# Design review: a minibinder for a Streptomyces LysR family regulator

The starting design was a 69-residue helical minibinder that lay against its target, a LysR family transcriptional regulator from Streptomyces, using helices 1 and 3. Structures and changes in binding were all predicted computationally, with no measurement to confirm them.

Target sequence: MDLELRHLRILPAIAEAGSLTRAAAALMLSQPAMTTQLRRIEASFGQPLFERSARGLVPTRAGERVISHTRSAVTSPTGSAATASGRPTVRSP

Starting binder sequence: SSSSREIDKMIINAIAILVQMVDRGASKKEVEKIIERLDRELRRVATPDNEDKLRVFENFGRDKLKSLE

Predicted complex (target, then binder):
Amino acid sequence: MDLELRHLRILPAIAEAGSLTRAAAALMLSQPAMTTQLRRIEASFGQPLFERSARGLVPTRAGERVISHTRSAVTSPTGSAATASGRPTVRSP
Amino acid sequence: SSSSREIDKMIINAIAILVQMVDRGASKKEVEKIIERLDRELRRVATPDNEDKLRVFENFGRDKLKSLE
């Protein structure tokens, strides 16, 4: 199955669910289809985007970058005028 | 099946290139150059039916550049 942009949405679903089985259920995809899509995405990136941990499946550093910026890239660009970033994040106690 | 899937594949590959470059410590200038080249390549194959998909890459590239500042 060819990879499409909509398939990138499996990445945040996997990160939130911590499990391919639960993520597949949440997106109403078969587990084999989700596994195949994840492998194709990881092949396109040349590295794993998820790894196993004691808490289940978690994003790698590369996975976090893709999830974070893919969400920003596909969400509505609601950056109205008030988004002018004038907020210095200074706060060291 | 259609040119729609071809553009999707190209956009995903472009995002992958950017992620790999940032992970390897590419400079902001290097990332800017690659974004410009990849955007140009995508626009060569874009059609009115799939041109809106280029925003996925353009937004991604803009966010990456801001994260490097």

Helix 1 ran from the target's N-terminal D2, L3, E4 and L5, past its F45, to its Q47 and R65. Helix 3 also touched the target's L5 and continued along the target helix bearing H69 and A73. Each round was compared with the baseline, meaning the best design up to that point.

## Round 1: S67D

S67D was predicted to match the baseline. The binder's S67, on helix 3, had only grazed the target's H69, so there was little to lose. The variant could not be placed reliably on the target, which left any role for the new carboxylate unknown, and the starting design was retained.

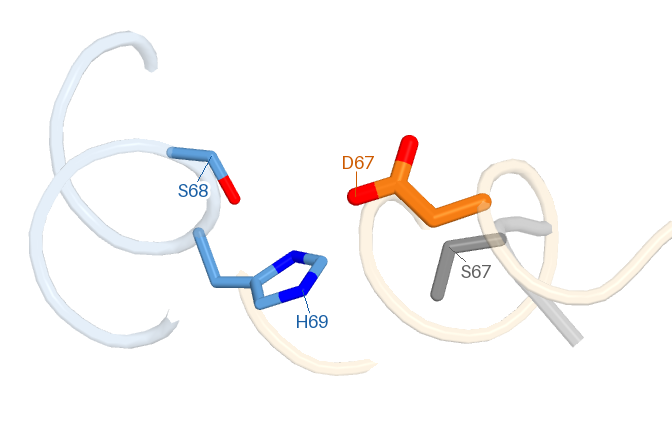
S67D beside the target's S68 and H69, with the old side chain in gray, the new one in orange and target residues in blue. Dashes in these pictures mark polar contacts in a single prediction; the text goes by what most predictions agree on, which may be fewer bonds.

## Round 2: V56T/N59Y

Our calculations indicated that V56T/N59Y disfavored complex formation. On helix 3, V56 had rested against the target's L5 and N59 against its A73. Threonine brought a hydroxyl to a nonpolar contact, and tyrosine needed much more room than asparagine. Either could have been costly, but the modelled pose was too uncertain to say, and both were dropped.

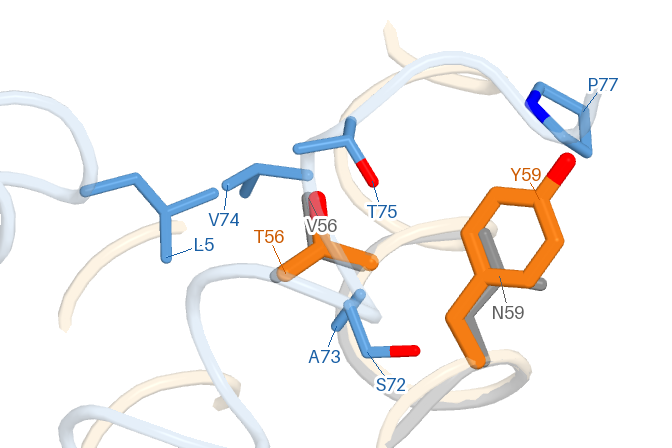
V56T/N59Y overlaid on the earlier design's pose, near the target's L5, S72 and A73.

## Round 3: N13W/D23N/S67G

N13W/D23N/S67G seemed, by prediction, to hurt binding. The binder's N13 and S67 had been marginal, brushing the target's S44 and H69 respectively. D23 on helix 1 had done more, hydrogen bonding to the target's Q47 and forming a salt bridge with its R65.

Asparagine cannot supply that charge, while glycine tends to destabilize a helix and tryptophan adds considerable bulk. Without a dependable pose, none could be singled out. The set was discarded.

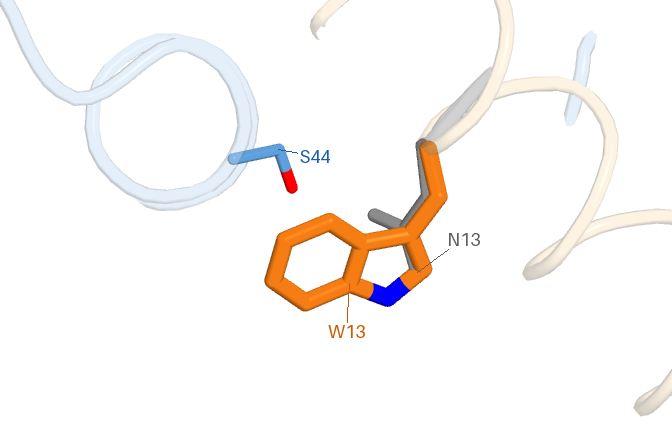
N13W overlaid on the earlier design's pose, next to the target's S44.

## Round 4: F60Y/K64R

With F60Y/K64R in place, the binder was expected to hold the target about as before. On helix 3, F60 had lain against the target's H69 and A73. The binder's K64 had packed against and hydrogen bonded to that same histidine, while sitting close to the target's positively charged R65.

The mutations preserved an aromatic ring and a positive charge, which may account for the tie, although the variant's placement was unresolved. The baseline stood.

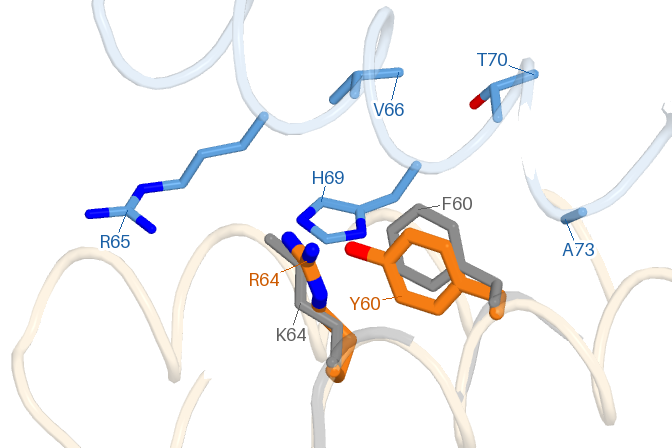
F60Y/K64R overlaid on the earlier design's pose, with the target's R65, H69 and A73.

## Round 5: K64V

Checked in silico, K64V looked like an upgrade. Valine gave up the lysine's hydrogen bond to the target's H69 and kept only a glancing contact with it, but it also removed the positive charge beside the target's R65. Relief of that repulsion probably outweighed the lost bond, a reading consistent with the lack of gain when arginine held the position. K64V entered the baseline.

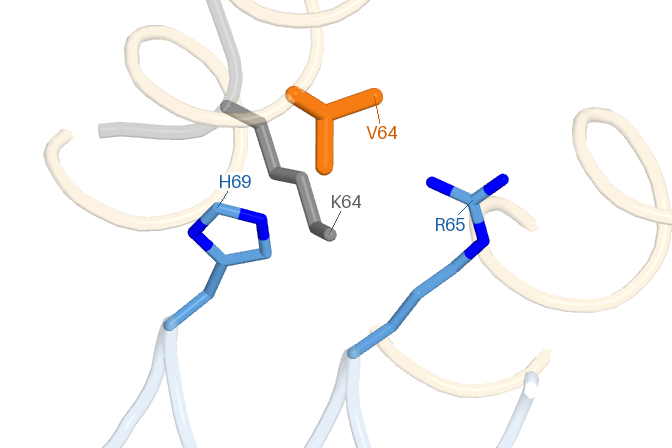
K64V next to the target's R65 and H69.

## Round 6: D8I

Compared with the baseline, the binder carrying D8I showed a large loss of predicted affinity. D8, early in helix 1, had packed against the target's E4 and L5 and hydrogen bonded to the backbone of L5, despite lying near the like charge of E4.

Isoleucine removed the repulsion, but its side chain cannot hydrogen bond. No trustworthy pose emerged, so the importance of that backbone bond was an inference from the old contacts. D8 was kept.

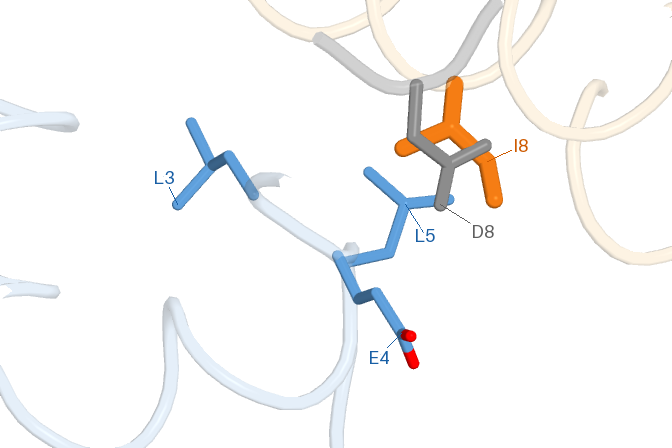
D8I beside the target's L3, E4 and L5.

## Round 7: V19T/Q20I/D23Y

V19T/Q20I/D23Y fell far short of the baseline in the predictions. On helix 1, V19 had packed against the target's F45 and A62, Q20 had hydrogen bonded to the backbone of F45, and D23 had paired with the target's R65.

Isoleucine could not reproduce the hydrogen bond, nor tyrosine the salt bridge, and threonine made a nonpolar contact more polar. The variant had no well-defined pose and the cost could not be divided among the mutations, so none was carried forward.

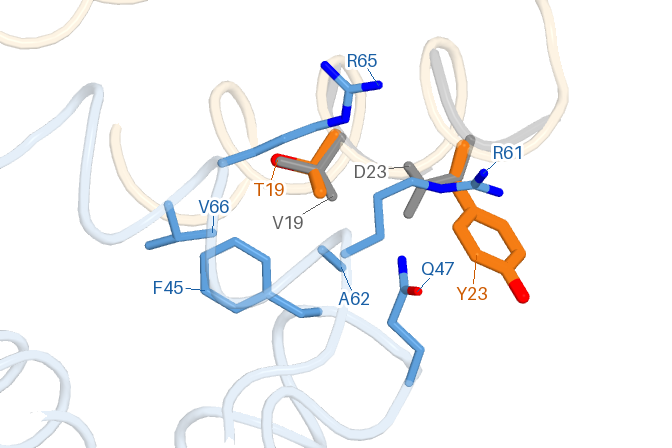
D23Y and V19T overlaid on the earlier design's pose, near the target's F45, Q47, A62 and R65.

## Round 8: F60H

The calculations indicated that F60H made complex formation less favorable. In the baseline, the binder's F60 packed against the target's H69 and T70, whereas histidine kept only the H69 contact. A salt bridge appeared elsewhere, between the binder's K9 and the target's D2, but did not compensate. The more polar ring was probably a poorer cover for this patch, and phenylalanine stayed.

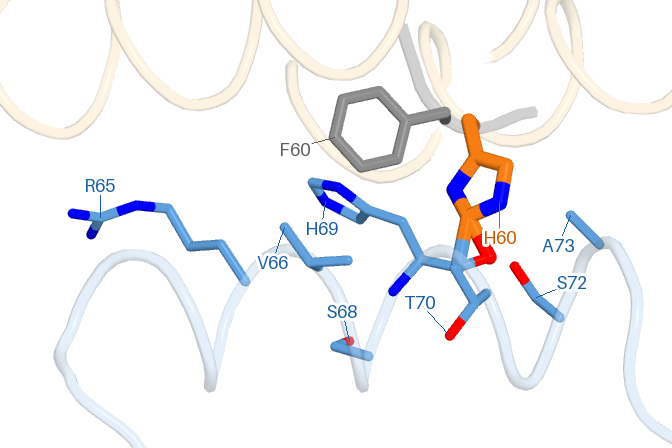
F60H among the target's V66, H69, T70 and A73.

## Round 9: F60V

F60V appeared neutral for predicted binding. Although much smaller than phenylalanine, valine maintained the packing against the target's H69 and T70. Taken with the histidine result, this suggested that nonpolar contact mattered more at binder position 60 than an aromatic ring did. With no advantage to valine, the baseline kept F60.

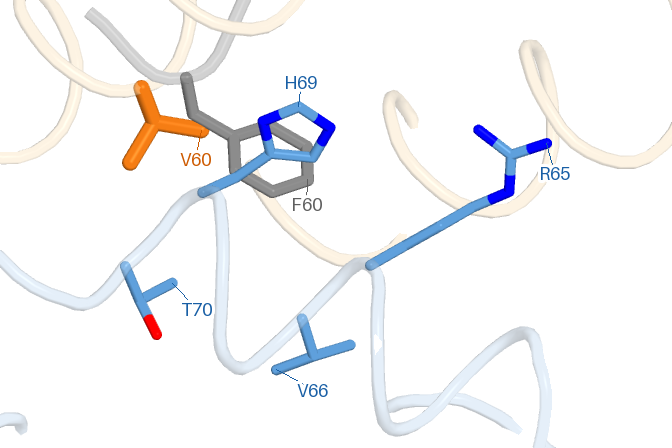
F60V with the target's R65, V66, H69 and T70.

## Round 10: I15L/V56I/S67D

Once I15L/V56I/S67D was introduced, the binder was predicted to bind far more tightly. On helix 1, L15 packed against the target's F45 as isoleucine had. On helix 3, V56 had packed against the target's L5 and A73, while I56 only skimmed those residues and their neighbors. The clearest change was at binder position 67, where a faint serine contact with the target's R65 gave way to salt bridges with both R61 and R65.

Elsewhere, the binder's K9 paired with the target's D2, and its V19 and D23 settled against the target's Q47. The binder's D23 lost its salt bridge to R65, and its F60 lost contact with the target's T70.

An acid facing a pair of arginines was an attractive explanation. However, S67D alone had been neutral in round 1, when the binder still carried K64, so the gain could not be assigned to one mutation. All three joined the baseline.

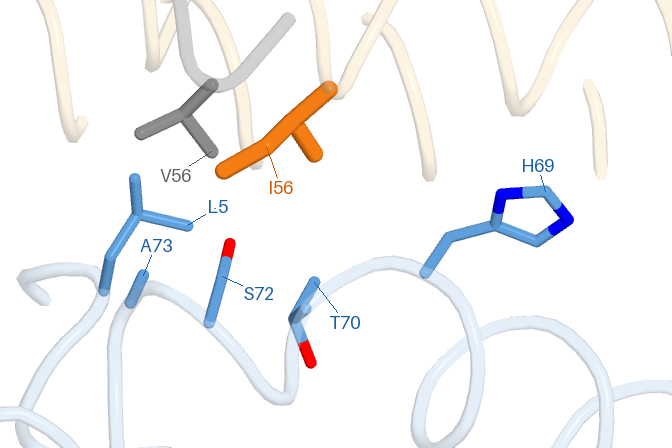
V56I with the target's L5, H69, T70, S72 and A73.

## Round 11: A16E/V64Y

In silico, A16E/V64Y looked like a severe downgrade. The binder's A16 had sat against the target's F45, and its V64 by now packed against the target's R65. Glutamate put a charge where a methyl group had met an aromatic ring, and tyrosine may have crowded the arginine. Both explanations remained tentative because the complex could not be modelled with confidence. Neither mutation was kept.

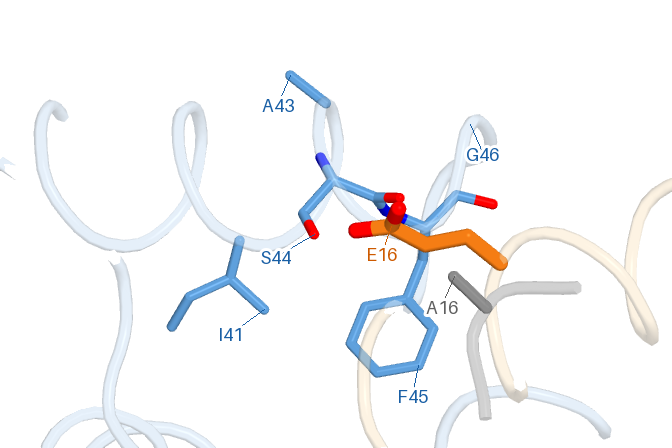
A16E overlaid on the earlier design's pose, near the target's S44, F45 and G46.

## Round 12: V19F

Relative to the baseline, V19F brought a steep drop in computed affinity. The binder's V19 had fitted among the target's F45, Q47 and A62. Phenylalanine left all of these and lay against the target's R65 and V66 instead.

The disturbance spread: the binder's D23, F60 and D63 lost their contacts with the target's Q47, V66 and R61 respectively, although its I56 gained packing against the target's A73. The ring was apparently too large for the space valine had filled, and it was rejected.

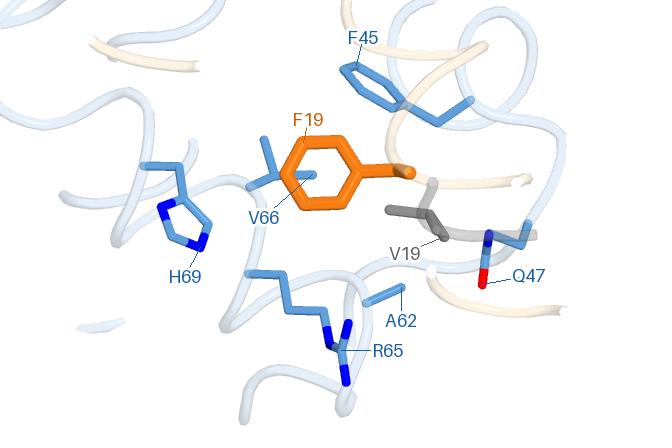
V19F amid the target's F45, Q47, A62, R65 and V66.

## Round 13: V19T

V19T was predicted to outperform the baseline. Threonine, close to valine in size and shape, stayed against the target's F45 and Q47 while losing contact with its A62. The binder's Q20 moved its hydrogen bond from the backbone of the target's F45 to that of S44, and the binder's I12 came off F45.

These shifts did not clearly explain the gain, though a small polar residue may suit the edge of the site beside the target's Q47. The result also suggested that the loss in round 7 had owed more to the accompanying mutations, albeit on a different background. V19T was adopted.

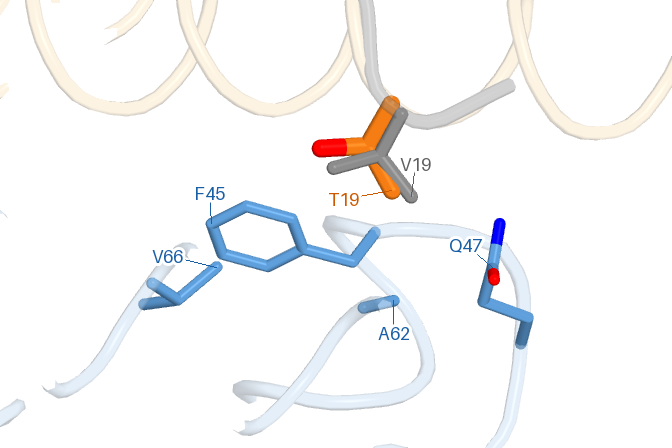
V19T beside the target's F45, Q47, A62 and V66.

## Round 14: K9R

Our calculations found K9R roughly neutral toward complex formation. The binder's K9 had packed against the target's D2 and formed a salt bridge with it, whereas arginine merely brushed the target's L3. The hydrogen bond from the binder's Q20 to the target's S44 also disappeared. That these losses cost so little suggested neither interaction was essential. Lysine remained in the baseline.

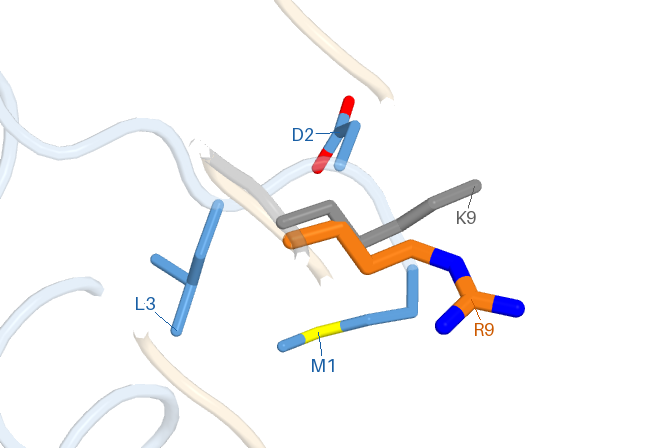
K9R near the target's M1, D2 and L3.

## Round 15: D8S/I12V

D8S/I12V seemed to help binding in the models. Serine preserved the hydrogen bond to the backbone of the target's L5 and the packing against its E4, while shedding aspartate's negative charge. V12 covered the target's L3, E4 and L5 just as isoleucine had. Nearby, the binder's K9 gained contact with the target's E4, and its I11 with the target's L5.

Unlike isoleucine in round 6, serine removed the repulsion without sacrificing the backbone bond. That was a plausible source of the gain, but the smaller residue at position 12 may also have contributed. Both were carried forward.

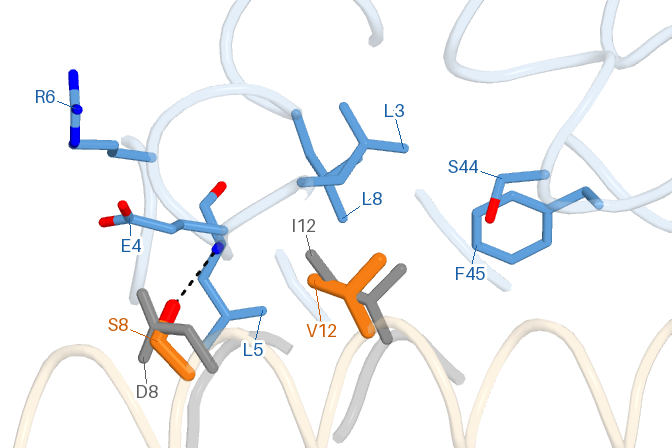
D8S/I12V with the target's L3, E4, L5 and F45.

## Round 16: K53V

After K53V, the binder was expected to bind much as before. K53 on helix 3 had packed against the target's L5, and valine did the same. The contact presumably relied on the hydrocarbon part of lysine and had little use for its charge. The baseline was unchanged.

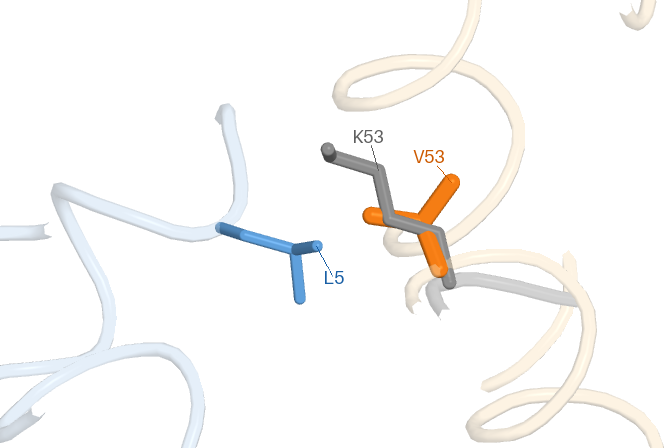
K53V against the target's L5.

## Round 17: L15N

Assessed in silico, L15N looked like a major step down. Asparagine still touched the target's F45, but offered a polar amide where leucine had supplied a hydrophobic surface. The binder's T19 lost a backbone hydrogen bond with the target's Q47, and its D63 lost a salt bridge with the target's R65, while its I56 gained contact with the target's A73.

Isoleucine and leucine had both served here, so the likely problem was an amide buried against an aromatic ring, with little to satisfy its hydrogen bonding. L15 was retained.

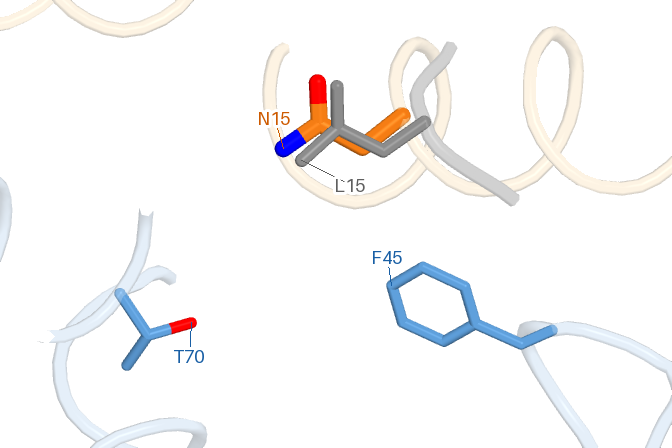
L15N with the target's F45 and T70.

## Round 18: S8A/F60W/D63N

Against the baseline, the binder carrying S8A/F60W/D63N showed much lower predicted affinity. The binder's S8 had hydrogen bonded to the backbone of the target's L5, and its F60 had packed against the target's R65, V66 and H69. Its D63 had formed a salt bridge with R65 and a hydrogen bond with H69.

Alanine removed the hydroxyl, tryptophan enlarged the ring and asparagine neutralized the acid. Each was a possible liability, and the lack of a reliable pose left them unseparated. The set was dropped.

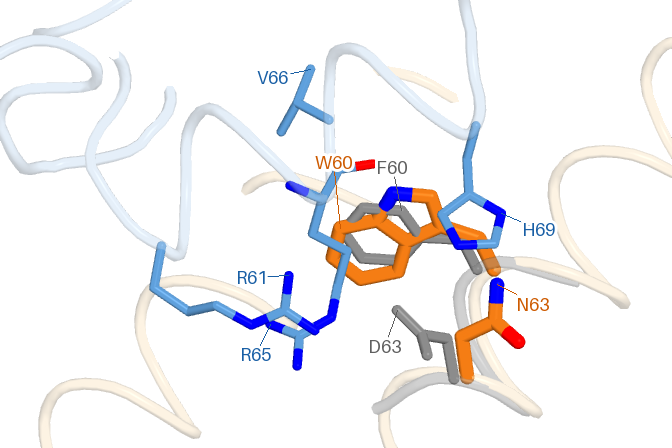
F60W and D63N overlaid on the earlier design's pose, with the target's R61, R65, V66 and H69.

## The resulting design

The best design overall came from round 15 and carried D8S/I12V/I15L/V19T/V56I/K64V/S67D. It was predicted to bind far better than the starting design, and its interface was modelled with confidence.

Final binder sequence: SSSSREISKMIVNALAILTQMVDRGASKKEVEKIIERLDRELRRVATPDNEDKLRIFENFGRDVLKDLE

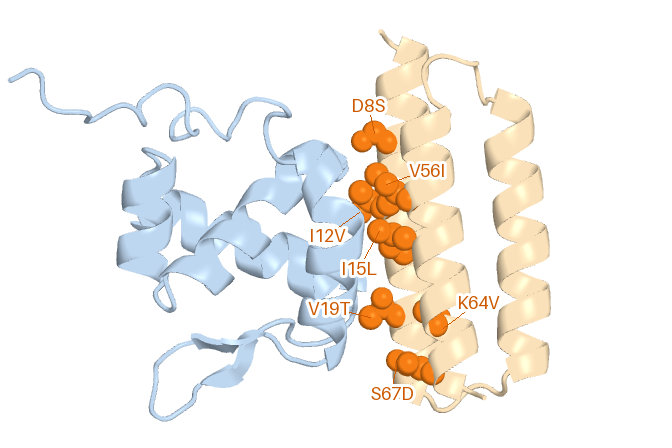
The whole final complex, with the target in pale blue, the binder in pale orange and side chains that differ from the start as orange spheres.

## What this target wants from a binder

At the target's N-terminus, the predictions favored a small hydrogen-bonding residue at binder position 8 to meet the backbone of L5, preferably uncharged given the adjacent E4. Aliphatic residues at binder positions 11 and 12 supplied the surrounding packing, while positions 9 and 53 tolerated the substitutions tried.

Around the target's F45, they favored leucine or isoleucine at binder position 15 and a compact residue at 19, with threonine ahead of valine. The binder's A16 and Q20 completed this patch, though neither was varied alone.

Along the target's R61, R65 and H69, the preferred arrangement was aspartate at binder positions 63 and 67, a small uncharged residue at 64, and a nonpolar one at 60, where phenylalanine and valine did about equally well. Support for the acids came from modelled contacts and combined mutations, making it less direct.

The predictions argued against a positive charge beside the target's R65. On the binder's side, they also disfavored giving up the hydrogen bond at position 8, a polar side chain at 15, a bulky ring at 19 and histidine at 60.